How does an antibody grip a site made mostly of loops, where greasy side chains alternate with backbone groups that need hydrogen-bond partners? That is the problem posed by this bacterial Cupin 2 conserved barrel domain-containing protein. Every structure and binding outcome here comes from computation rather than experiment.

The target: MNLVKITAGPDGKSLFQDTPITLTDKGKFGRFSDLQVVPGFMFREASADYASGWHVVPNPVYLIFLSGQVEITVGTGEKRVFGAGSVIYADDMVGEGHSTRSVSSDPVQSILINLPVKA

The starting antibody Fv: VH: EVQLVQSGAEVKKPGSSVKVSCKASGYTLSDYPISWVRQAPGQGLEWMGEILLMWDTIYYAQKFQGRVTITADESTSTAYMELSSLRSEDTAVYYCARGHDESSFVLGYWGQGTLVTVSS VL: NFMLTQPHSVSESPGKTVTISCTRSSGSIIGGHVQWYQQRPGSAPTTVIYRDSNRASGVPDRFSGSIDSSSNSASLTISGLKTEDEADYYCQSYDTYVKTFVFGGGTKLTVL

Computed backbone of the complex, before any changes:
């Protein structure tokens, strides 16, 4: 199970980082990650013509994609397409940030989990 | 046809407050950041703060922290800036500005400006 | 915290080329995403250049932006100067560490 992280590198350019999620066997109930405690979450729907422009995130965020597709461009110039089943963690709160645009004809539906900024 | 239309000029006494409105049309208010920028007579541009409705986040310039309050009402597509404890040096034209379609680091659309005069 | 420094004024004749500089005081200007705004007297600013070198919609191609890493500066270049180009010009960058827009002091362009 893969988590794609979007983080600022030492030069201030955001980059993609493929991060395997460690799952522990719990028998007939399946394999589980460690428990993650979060403040809450939101459902989001973005239109098929959605484009964010370049931005940084104000806080760390999980993005869990349920339908539709987006293309994300990071500060290194790398582009990736994400759709249903994709899990992104973004914490590029400084530097050049990233840009997102819809690349599907269907609306993009996702879950957003905003995390607090660490003191 | 993105437009930002601001409230009219105001004359204020020192120590009072002013609240400037910025009505957005041609787009959904929450889709882009709204910044507030002021310009004293004969002076340059000075950024005061921004509201990022999509992120439920407000940033204030350090100089104005504690005196400025930025709010928005999505039902009327209107952003507000309130500056308290006014001084004569707060005499300026106050602009609202929307983020650009290509980048939030760019002020792409500007209101017409609101002159606030603080007379002693 | 960084500052952007511009000359107070520049002047040049119609048809000629002028360059307005914008020097960053600390940290690299590379990746700082420099914008340029034009402001005519009594009017709100308008975007001319964004993200270093991109022209805003409707801006003539005689306006260009560039970055010089060796001097840690950005430049706005206006070729084929017209009297209508007479205005104040501001550079701007964004400081993502302190979450603030940073403006240069402005340059008054006079077309003789």
């Amino acid at each position: 199970m893969n988590l794609v992280k979007i983080t600022a590198g030492p030069d201030g350019k955001s980059l993609f980082q493929d991060t395997p999620i460690t799952l522990t066997d719990k028998g007939k109930f399946g394999r589980f990650s460690d428990l993650q405690v979060v403040p809450g979450f939101m459902f989001r729907e973005a239109s098929a013509d959605y484009a964010s422009g370049w931005h940084v995130v104000p806080n760390p965020v999980y993005l869990i994609f349920l339908s539709g597709q987006v293309e994300i461009t990071v500060g290194t110039g790398e582009k990736r397409v994400f759709g249903a089943g994709s899990v992104i963690y973004a914490d590029d709160m400084v530097g050049e940030g990233h840009s997102t645009r819809s690349v599907s004809s269907d609306p993009v539906q996702s879950i957003l989990i905003n995390l607090p900024v660490k003191a | 046809e993105v437009q930002l239309v601001q409230s009219g000029a105001e004359v204020k006494k020192p120590g009072s407050s002013v609240k400037v409105s910025c009505k957005a049309s041609g787009y959904t208010l929450s889709d882009y950041p709204i910044s507030w920028v002021r310009q004293a007579p004969g002076q340059g541009l000075e950024w005061m703060g921004e509201i990022l409705l999509m992120w439920d986040t407000i940033y204030y310039a350090q100089k104005f922290q504690g005196r400025v309050t930025i709010t928005a009402d999505e039902s009327t597509s209107t952003a507000y800036m309130e500056l308290s404890s006014l001084r004569s040096e707060d005499t300026a034209v106050y602009y609202c500005a929307r983020g650009h379609d290509e980048s939030s680091f760019v002020l792409g659309y500007w209101g017409q400006g609101t002159l606030v005069t603080v007379s002693s | 915290n960084f500052m952007l420094t511009q000359p107070h004024s520049v002047s040049e004749s119609p048809g000629k080329t002028v360059t307005i500089s914008c020097t960053r005081s600390s940290g690299s200007i590379i990746g700082g995403h420099v914008q340029w705004y034009q402001q005519r007297p009594g009017s709100a600013p308008t975007t001319v250049i964004y993200r270093d070198s991109n022209r805003a919609s409707g801006v003539p191609d005689r306006f260009s932006g560039s970055i010089d890493s060796s001097s840690n500066s950005a430049s706005l270049t206006i070729s084929g100067l017209k009297t209508e180009d007479e205005a104040d010009y501001y550079c701007q960058s964004y400081d993502t560490y302190v979450k603030t827009f940073v403006f240069g002091g402005g340059t008054k362009l006079t077309v003789l």

Residues are numbered sequentially along each chain, not by an antibody numbering scheme.

## Heavy-chain position 105

Heavy-chain Phe105, in CDR-H3, rests against target His55. What happens to binding if we swap phenylalanine 105 to serine?

Predicted binding gets much weaker, and the starting design remains the running best. No reliable bound arrangement emerges, probably because a small hydroxyl cannot replace the ring's broad packing surface.

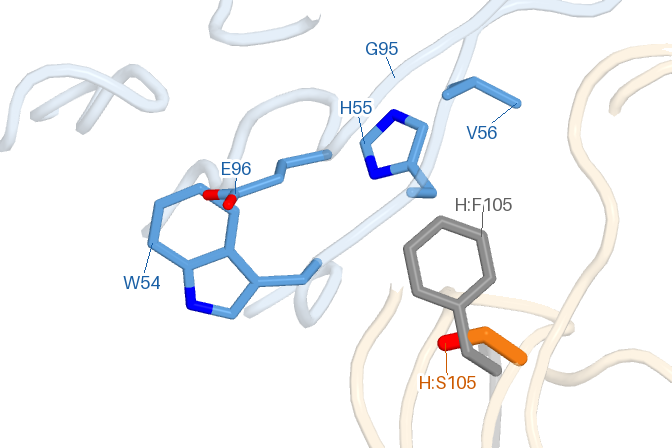
Heavy-chain phenylalanine 105 (gray) to serine (orange), overlaid on the earlier pose, with target Trp54, His55 and Val56 in blue. Here and below, any dashes link polar atoms that lie close in one sampled model; the text counts only contacts that most of the models share.

## Heavy-chain positions 103 and 104

Heavy-chain Ser103 grazes target Gly53 and Trp54, while heavy-chain Ser104 shares a backbone hydrogen bond with that tryptophan. Serine 103 to aspartate with serine 104 to proline: gain, loss, or wash?

A large predicted loss, so neither swap stays. The model cannot place this variant with confidence. Proline lacks an amide hydrogen and may disrupt the backbone pairing, but the aspartate could also be responsible.

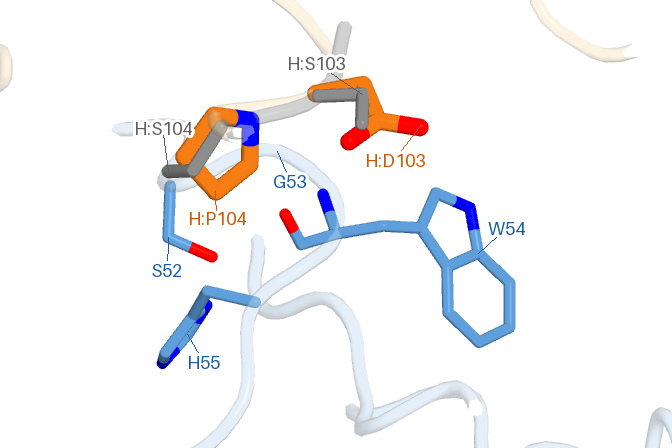
Heavy-chain serine 103 to aspartate and serine 104 to proline, overlaid on the earlier pose beside target Ser52 through His55.

## Heavy-chain position 102

Heavy-chain Glu102 also pairs its backbone with that of target Trp54. What does glutamate 102 to serine do to affinity?

It sharply reduces predicted affinity and is dropped. The variant has no dependable docking. Serine could make the same backbone bond, so that contact does not explain the loss.

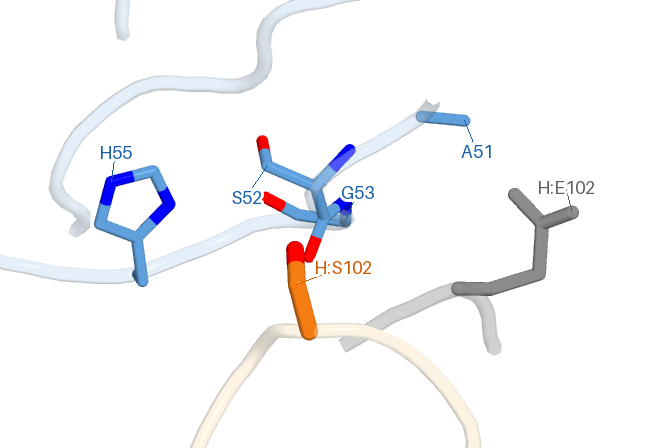
Heavy-chain glutamate 102 to serine, overlaid on the earlier pose near target Ala51, Ser52 and Gly53.

## A ring at position 102

Heavy-chain Glu102 still has its backbone bond to target Trp54. What happens if we go with glutamate 102 to histidine?

Modelled binding again gets much weaker, and glutamate stays. The bound geometry is uncertain. With both a small and a bulky replacement failing, the missing feature may be negative charge.

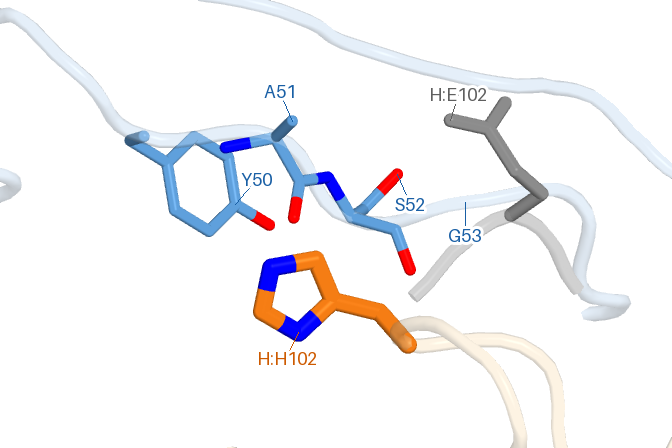
Heavy-chain glutamate 102 to histidine, overlaid on the earlier pose near target Tyr50 through Gly53.

## Heavy-chain position 101

Heavy-chain Asp101 only brushes target Ser52 and Gly53. Is aspartate 101 to proline a gain, a loss, or a wash?

A predicted gain, and this variant becomes the running best. Pro101 forms a backbone hydrogen bond with target Gly53, and heavy-chain Phe105 adds contact with target Val56. Proline's carbonyl can accept a hydrogen bond, and its ring may hold CDR-H3 in a suitable shape.

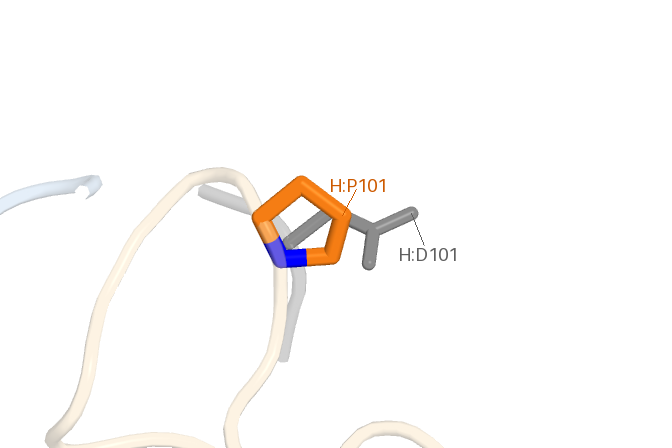
Heavy-chain aspartate 101 to proline, with no target residue close enough to be drawn.

## Heavy-chain position 55

Heavy-chain Trp55, in CDR-H2, lies against target Val57, Pro58 and Val61. What does tryptophan 55 to leucine do to affinity?

It greatly reduces computed affinity, so tryptophan stays. No convincing complex emerges. Leucine is hydrophobic too, but probably too small to cover this nonpolar patch.

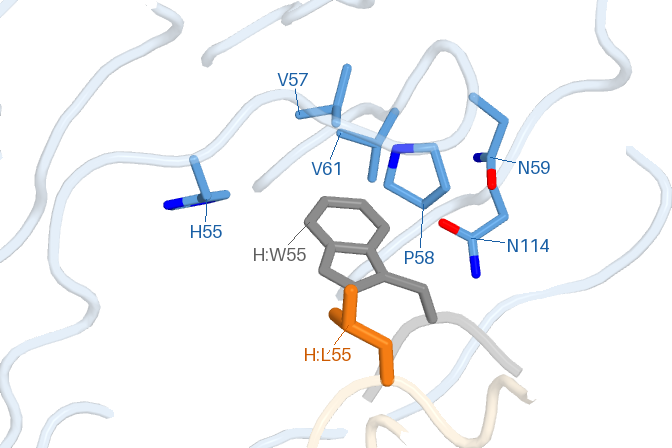
Heavy-chain tryptophan 55 to leucine, near target Val57, Pro58 and Val61.

## Another ring at position 55

Heavy-chain Trp55 meets those same three target residues with an aromatic surface. What happens if we try tryptophan 55 to histidine?

Predicted binding gets far weaker, and the swap is discarded. The model again finds no trustworthy placement. Taken with leucine, this suggests that the patch needs a large nonpolar face, which a small polar ring cannot supply.

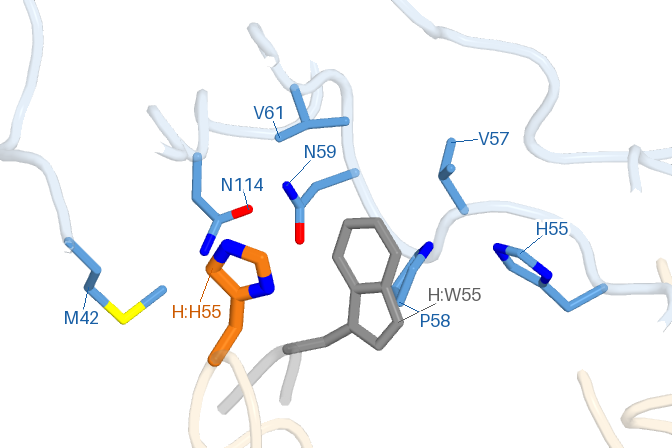
Heavy-chain tryptophan 55 to histidine, overlaid on the earlier pose near target Val57, Pro58 and Val61.

## Two tyrosine hydroxyls

Heavy-chain Tyr59 skims target Pro58, and light-chain Tyr97, in CDR-L3, sits against target Val94. Heavy-chain tyrosine 59 to phenylalanine with light-chain tyrosine 97 to phenylalanine: gain, loss, or wash?

A predicted loss, so both tyrosines remain. Heavy-chain Phe59 settles onto target Pro58, but light-chain Phe97 hardly reaches target Val94. The loosened contact may outweigh the new one, though the two effects cannot be separated.

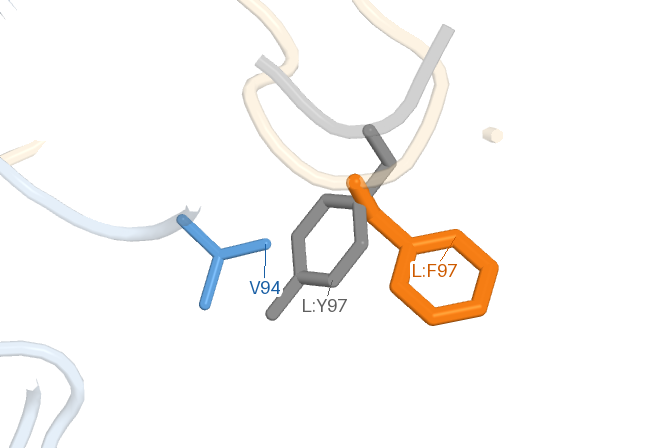
Light-chain tyrosine 97 to phenylalanine, beside target Val94.

## Heavy-chain 32 and light-chain 97

Heavy-chain Tyr32, in CDR-H1, lightly touches target Ala51, while light-chain Tyr97 leans on target Val94. What do heavy-chain tyrosine 32 to valine and light-chain tyrosine 97 to arginine do to affinity?

Together they reduce predicted affinity, and neither is kept. Heavy-chain Val32 has no lasting target contact and light-chain Arg97 only grazes target Val94. Either retreat could be costly, even though heavy-chain Phe105 gains packing against target Trp54.

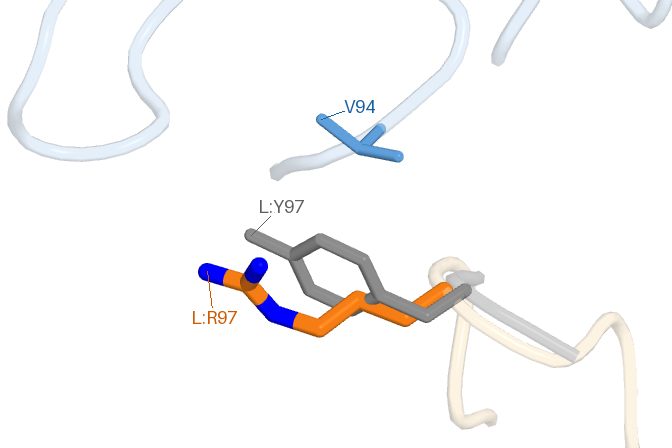
Light-chain tyrosine 97 to arginine, beside target Val94.

## Heavy-chain position 32 alone

Heavy-chain Tyr32 still makes its glancing contact with target Ala51. What happens to binding with tyrosine 32 to arginine?

It is predicted to improve, and Arg32 joins the running best. The arginine hydrogen-bonds to the backbone of target Ala51. A long, flexible donor probably reaches this backbone more readily than a rigid ring does.

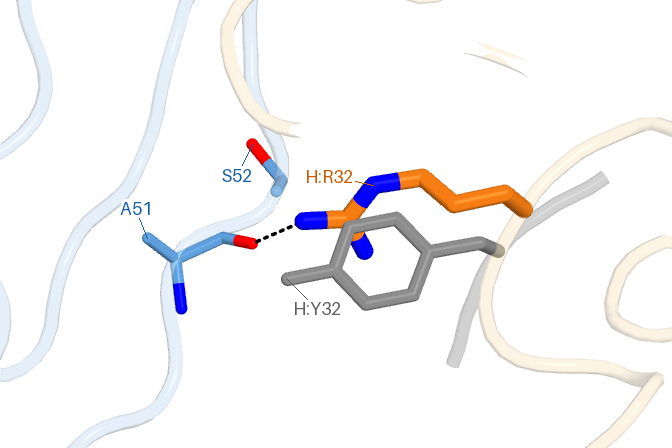
Heavy-chain tyrosine 32 to arginine, near target Ala51 and Ser52.

## Heavy-chain 103 and light-chain 97

Heavy-chain Ser103 brushes target Gly53 and Trp54, and light-chain Tyr97 contacts target Val94. Heavy-chain serine 103 to aspartate with light-chain tyrosine 97 to arginine: gain, loss, or wash?

A large computed loss, leaving the running best unchanged. Heavy-chain Asp103, Ser104 and Met54 gain packing against target Trp54, His55 and Arg44 respectively, and the serine adds a hydrogen bond to the target Trp54 backbone. However, light-chain Arg97 scarcely meets target Val94, heavy-chain Trp55 loses target Asn59, and light-chain His33 loses its hydrogen bond to target Glu96. These losses may outweigh the additions, but neither swap is tested alone.

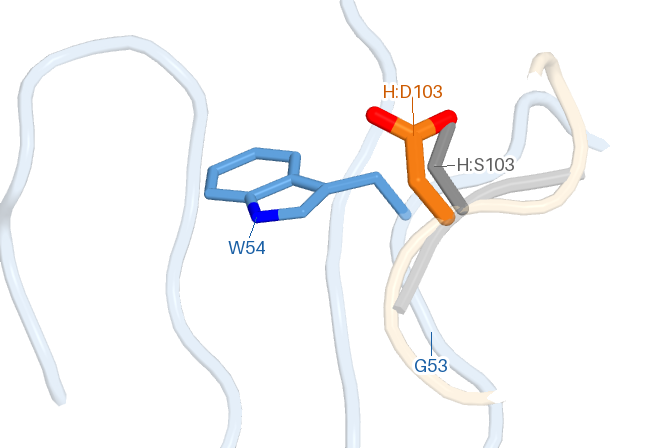
Heavy-chain serine 103 to aspartate, beside target Gly53 and Trp54.

## Light-chain position 51

Light-chain Arg51, in CDR-L2, lies against target Trp54. What does arginine 51 to valine do to affinity?

It lowers expected affinity, so arginine stays. Val51 makes no stable target contact, probably because it is too short. The heavy-chain Pro101 bond to target Gly53, which comes and goes, reappears. But heavy-chain Phe105 loses target Val56, and light-chain His33 loses its bond to target Glu96.

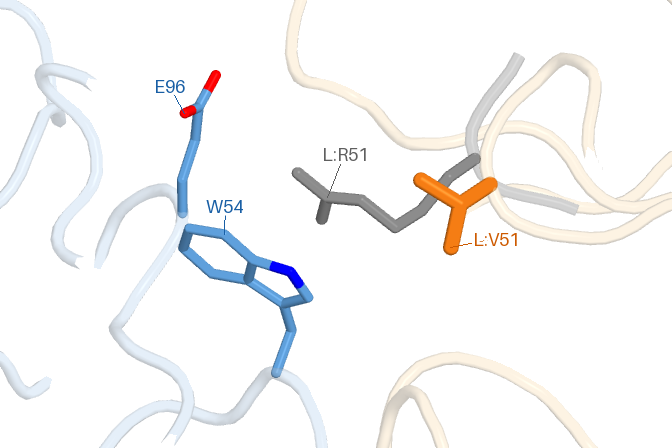
Light-chain arginine 51 to valine, near target Trp54 and Glu96.

## Heavy-chain 104 and light-chain 30

Heavy-chain Ser104 pairs with the backbone of target Trp54, while light-chain Ile30 has no consistent target contact. What happens with heavy-chain serine 104 to asparagine plus light-chain isoleucine 30 to threonine?

Modelled binding improves, and both swaps carry forward. Asn104 keeps the backbone bond and adds packing against target His55, while light-chain Arg51 gains a salt bridge to target Glu96. Light-chain Thr30 still has no regular target partner. The longer asparagine offers a plausible explanation, but threonine could contribute indirectly.

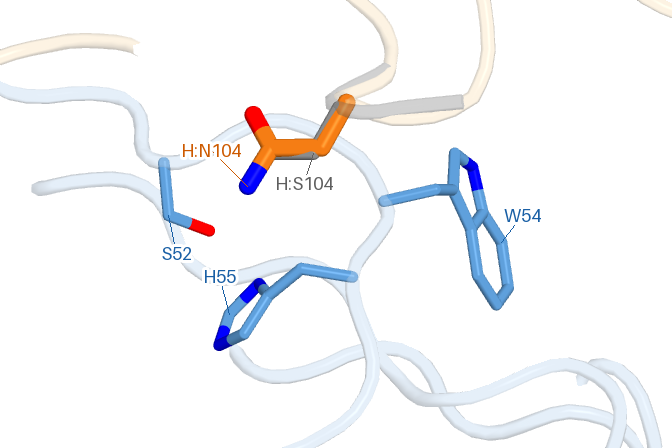
Heavy-chain serine 104 to asparagine, near target Ser52, Trp54 and His55.

## Aspartate at position 102

Heavy-chain Glu102 remains paired with the backbone of target Trp54. Is glutamate 102 to aspartate a gain, a loss, or a wash?

A predicted wash, so the running best keeps glutamate. Asp102 preserves the backbone bond, although the salt bridge between light-chain Arg51 and target Glu96 disappears. Set against serine and histidine in the starting design, this suggests that charge matters more than length here.

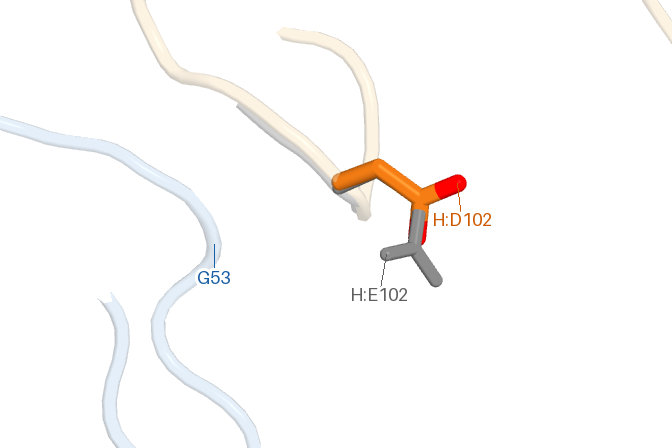
Heavy-chain glutamate 102 to aspartate, beside target Gly53.

## Heavy-chain 32 and light-chain 96

Heavy-chain Arg32 bonds to the backbone of target Ala51. Light-chain Thr96 touches target Val56 and Val94 and hydrogen-bonds to the target Gly95 backbone. What do heavy-chain arginine 32 to lysine and light-chain threonine 96 to serine do to affinity?

They raise predicted affinity, and both are kept. Lys32 bonds to the backbone of target Ser52 instead. Ser96 retains its hydrogen bond and nestles against target Val94 and Gly95. Target Glu96 gains contact with heavy-chain Phe105 but loses its salt bridge to light-chain Arg51. The smaller side chains may fit more closely, though neither can be credited alone.

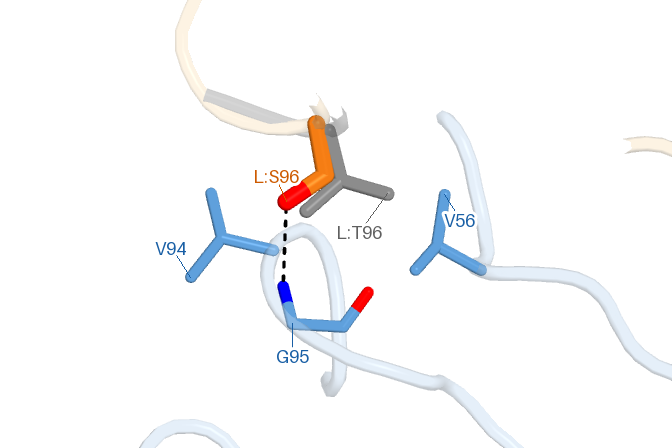
Light-chain threonine 96 to serine, near target Val56, Val94 and Gly95.

## What this target wants

That last variant is the overall best, with far stronger predicted binding than the start. It carries heavy-chain Lys32, Pro101 and Asn104, and light-chain Thr30 and Ser96.

Its sequence: VH: EVQLVQSGAEVKKPGSSVKVSCKASGYTLSDKPISWVRQAPGQGLEWMGEILLMWDTIYYAQKFQGRVTITADESTSTAYMELSSLRSEDTAVYYCARGHPESNFVLGYWGQGTLVTVSS VL: NFMLTQPHSVSESPGKTVTISCTRSSGSITGGHVQWYQQRPGSAPTTVIYRDSNRASGVPDRFSGSIDSSSNSASLTISGLKTEDEADYYCQSYDSYVKTFVFGGGTKLTVL

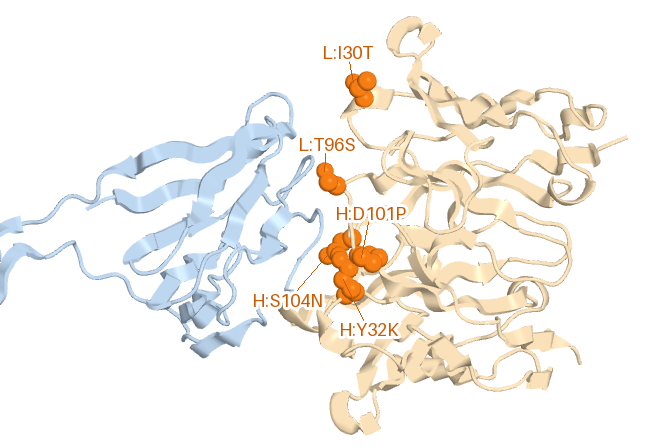
The final complex, with the target pale blue, the binder pale orange and side chains that differ from the start as orange spheres.

The predictions favor a CDR-H3 that pairs with the backbone around target Trp54, with proline at heavy-chain 101, an acid at 102 and phenylalanine at 105. They also favor tryptophan at heavy-chain 55 over the nonpolar patch, a long hydrogen-bond donor at heavy-chain 32, and arginine at light-chain 51 against target Trp54. Support for heavy-chain Asn104 and light-chain Ser96 and Tyr97 comes only from paired swaps.

The predictions disfavor shrinking heavy-chain Trp55, heavy-chain Phe105 or light-chain Arg51, and removing the acid at heavy-chain 102. Less certainly, they argue against aspartate at heavy-chain 103 and proline at 104.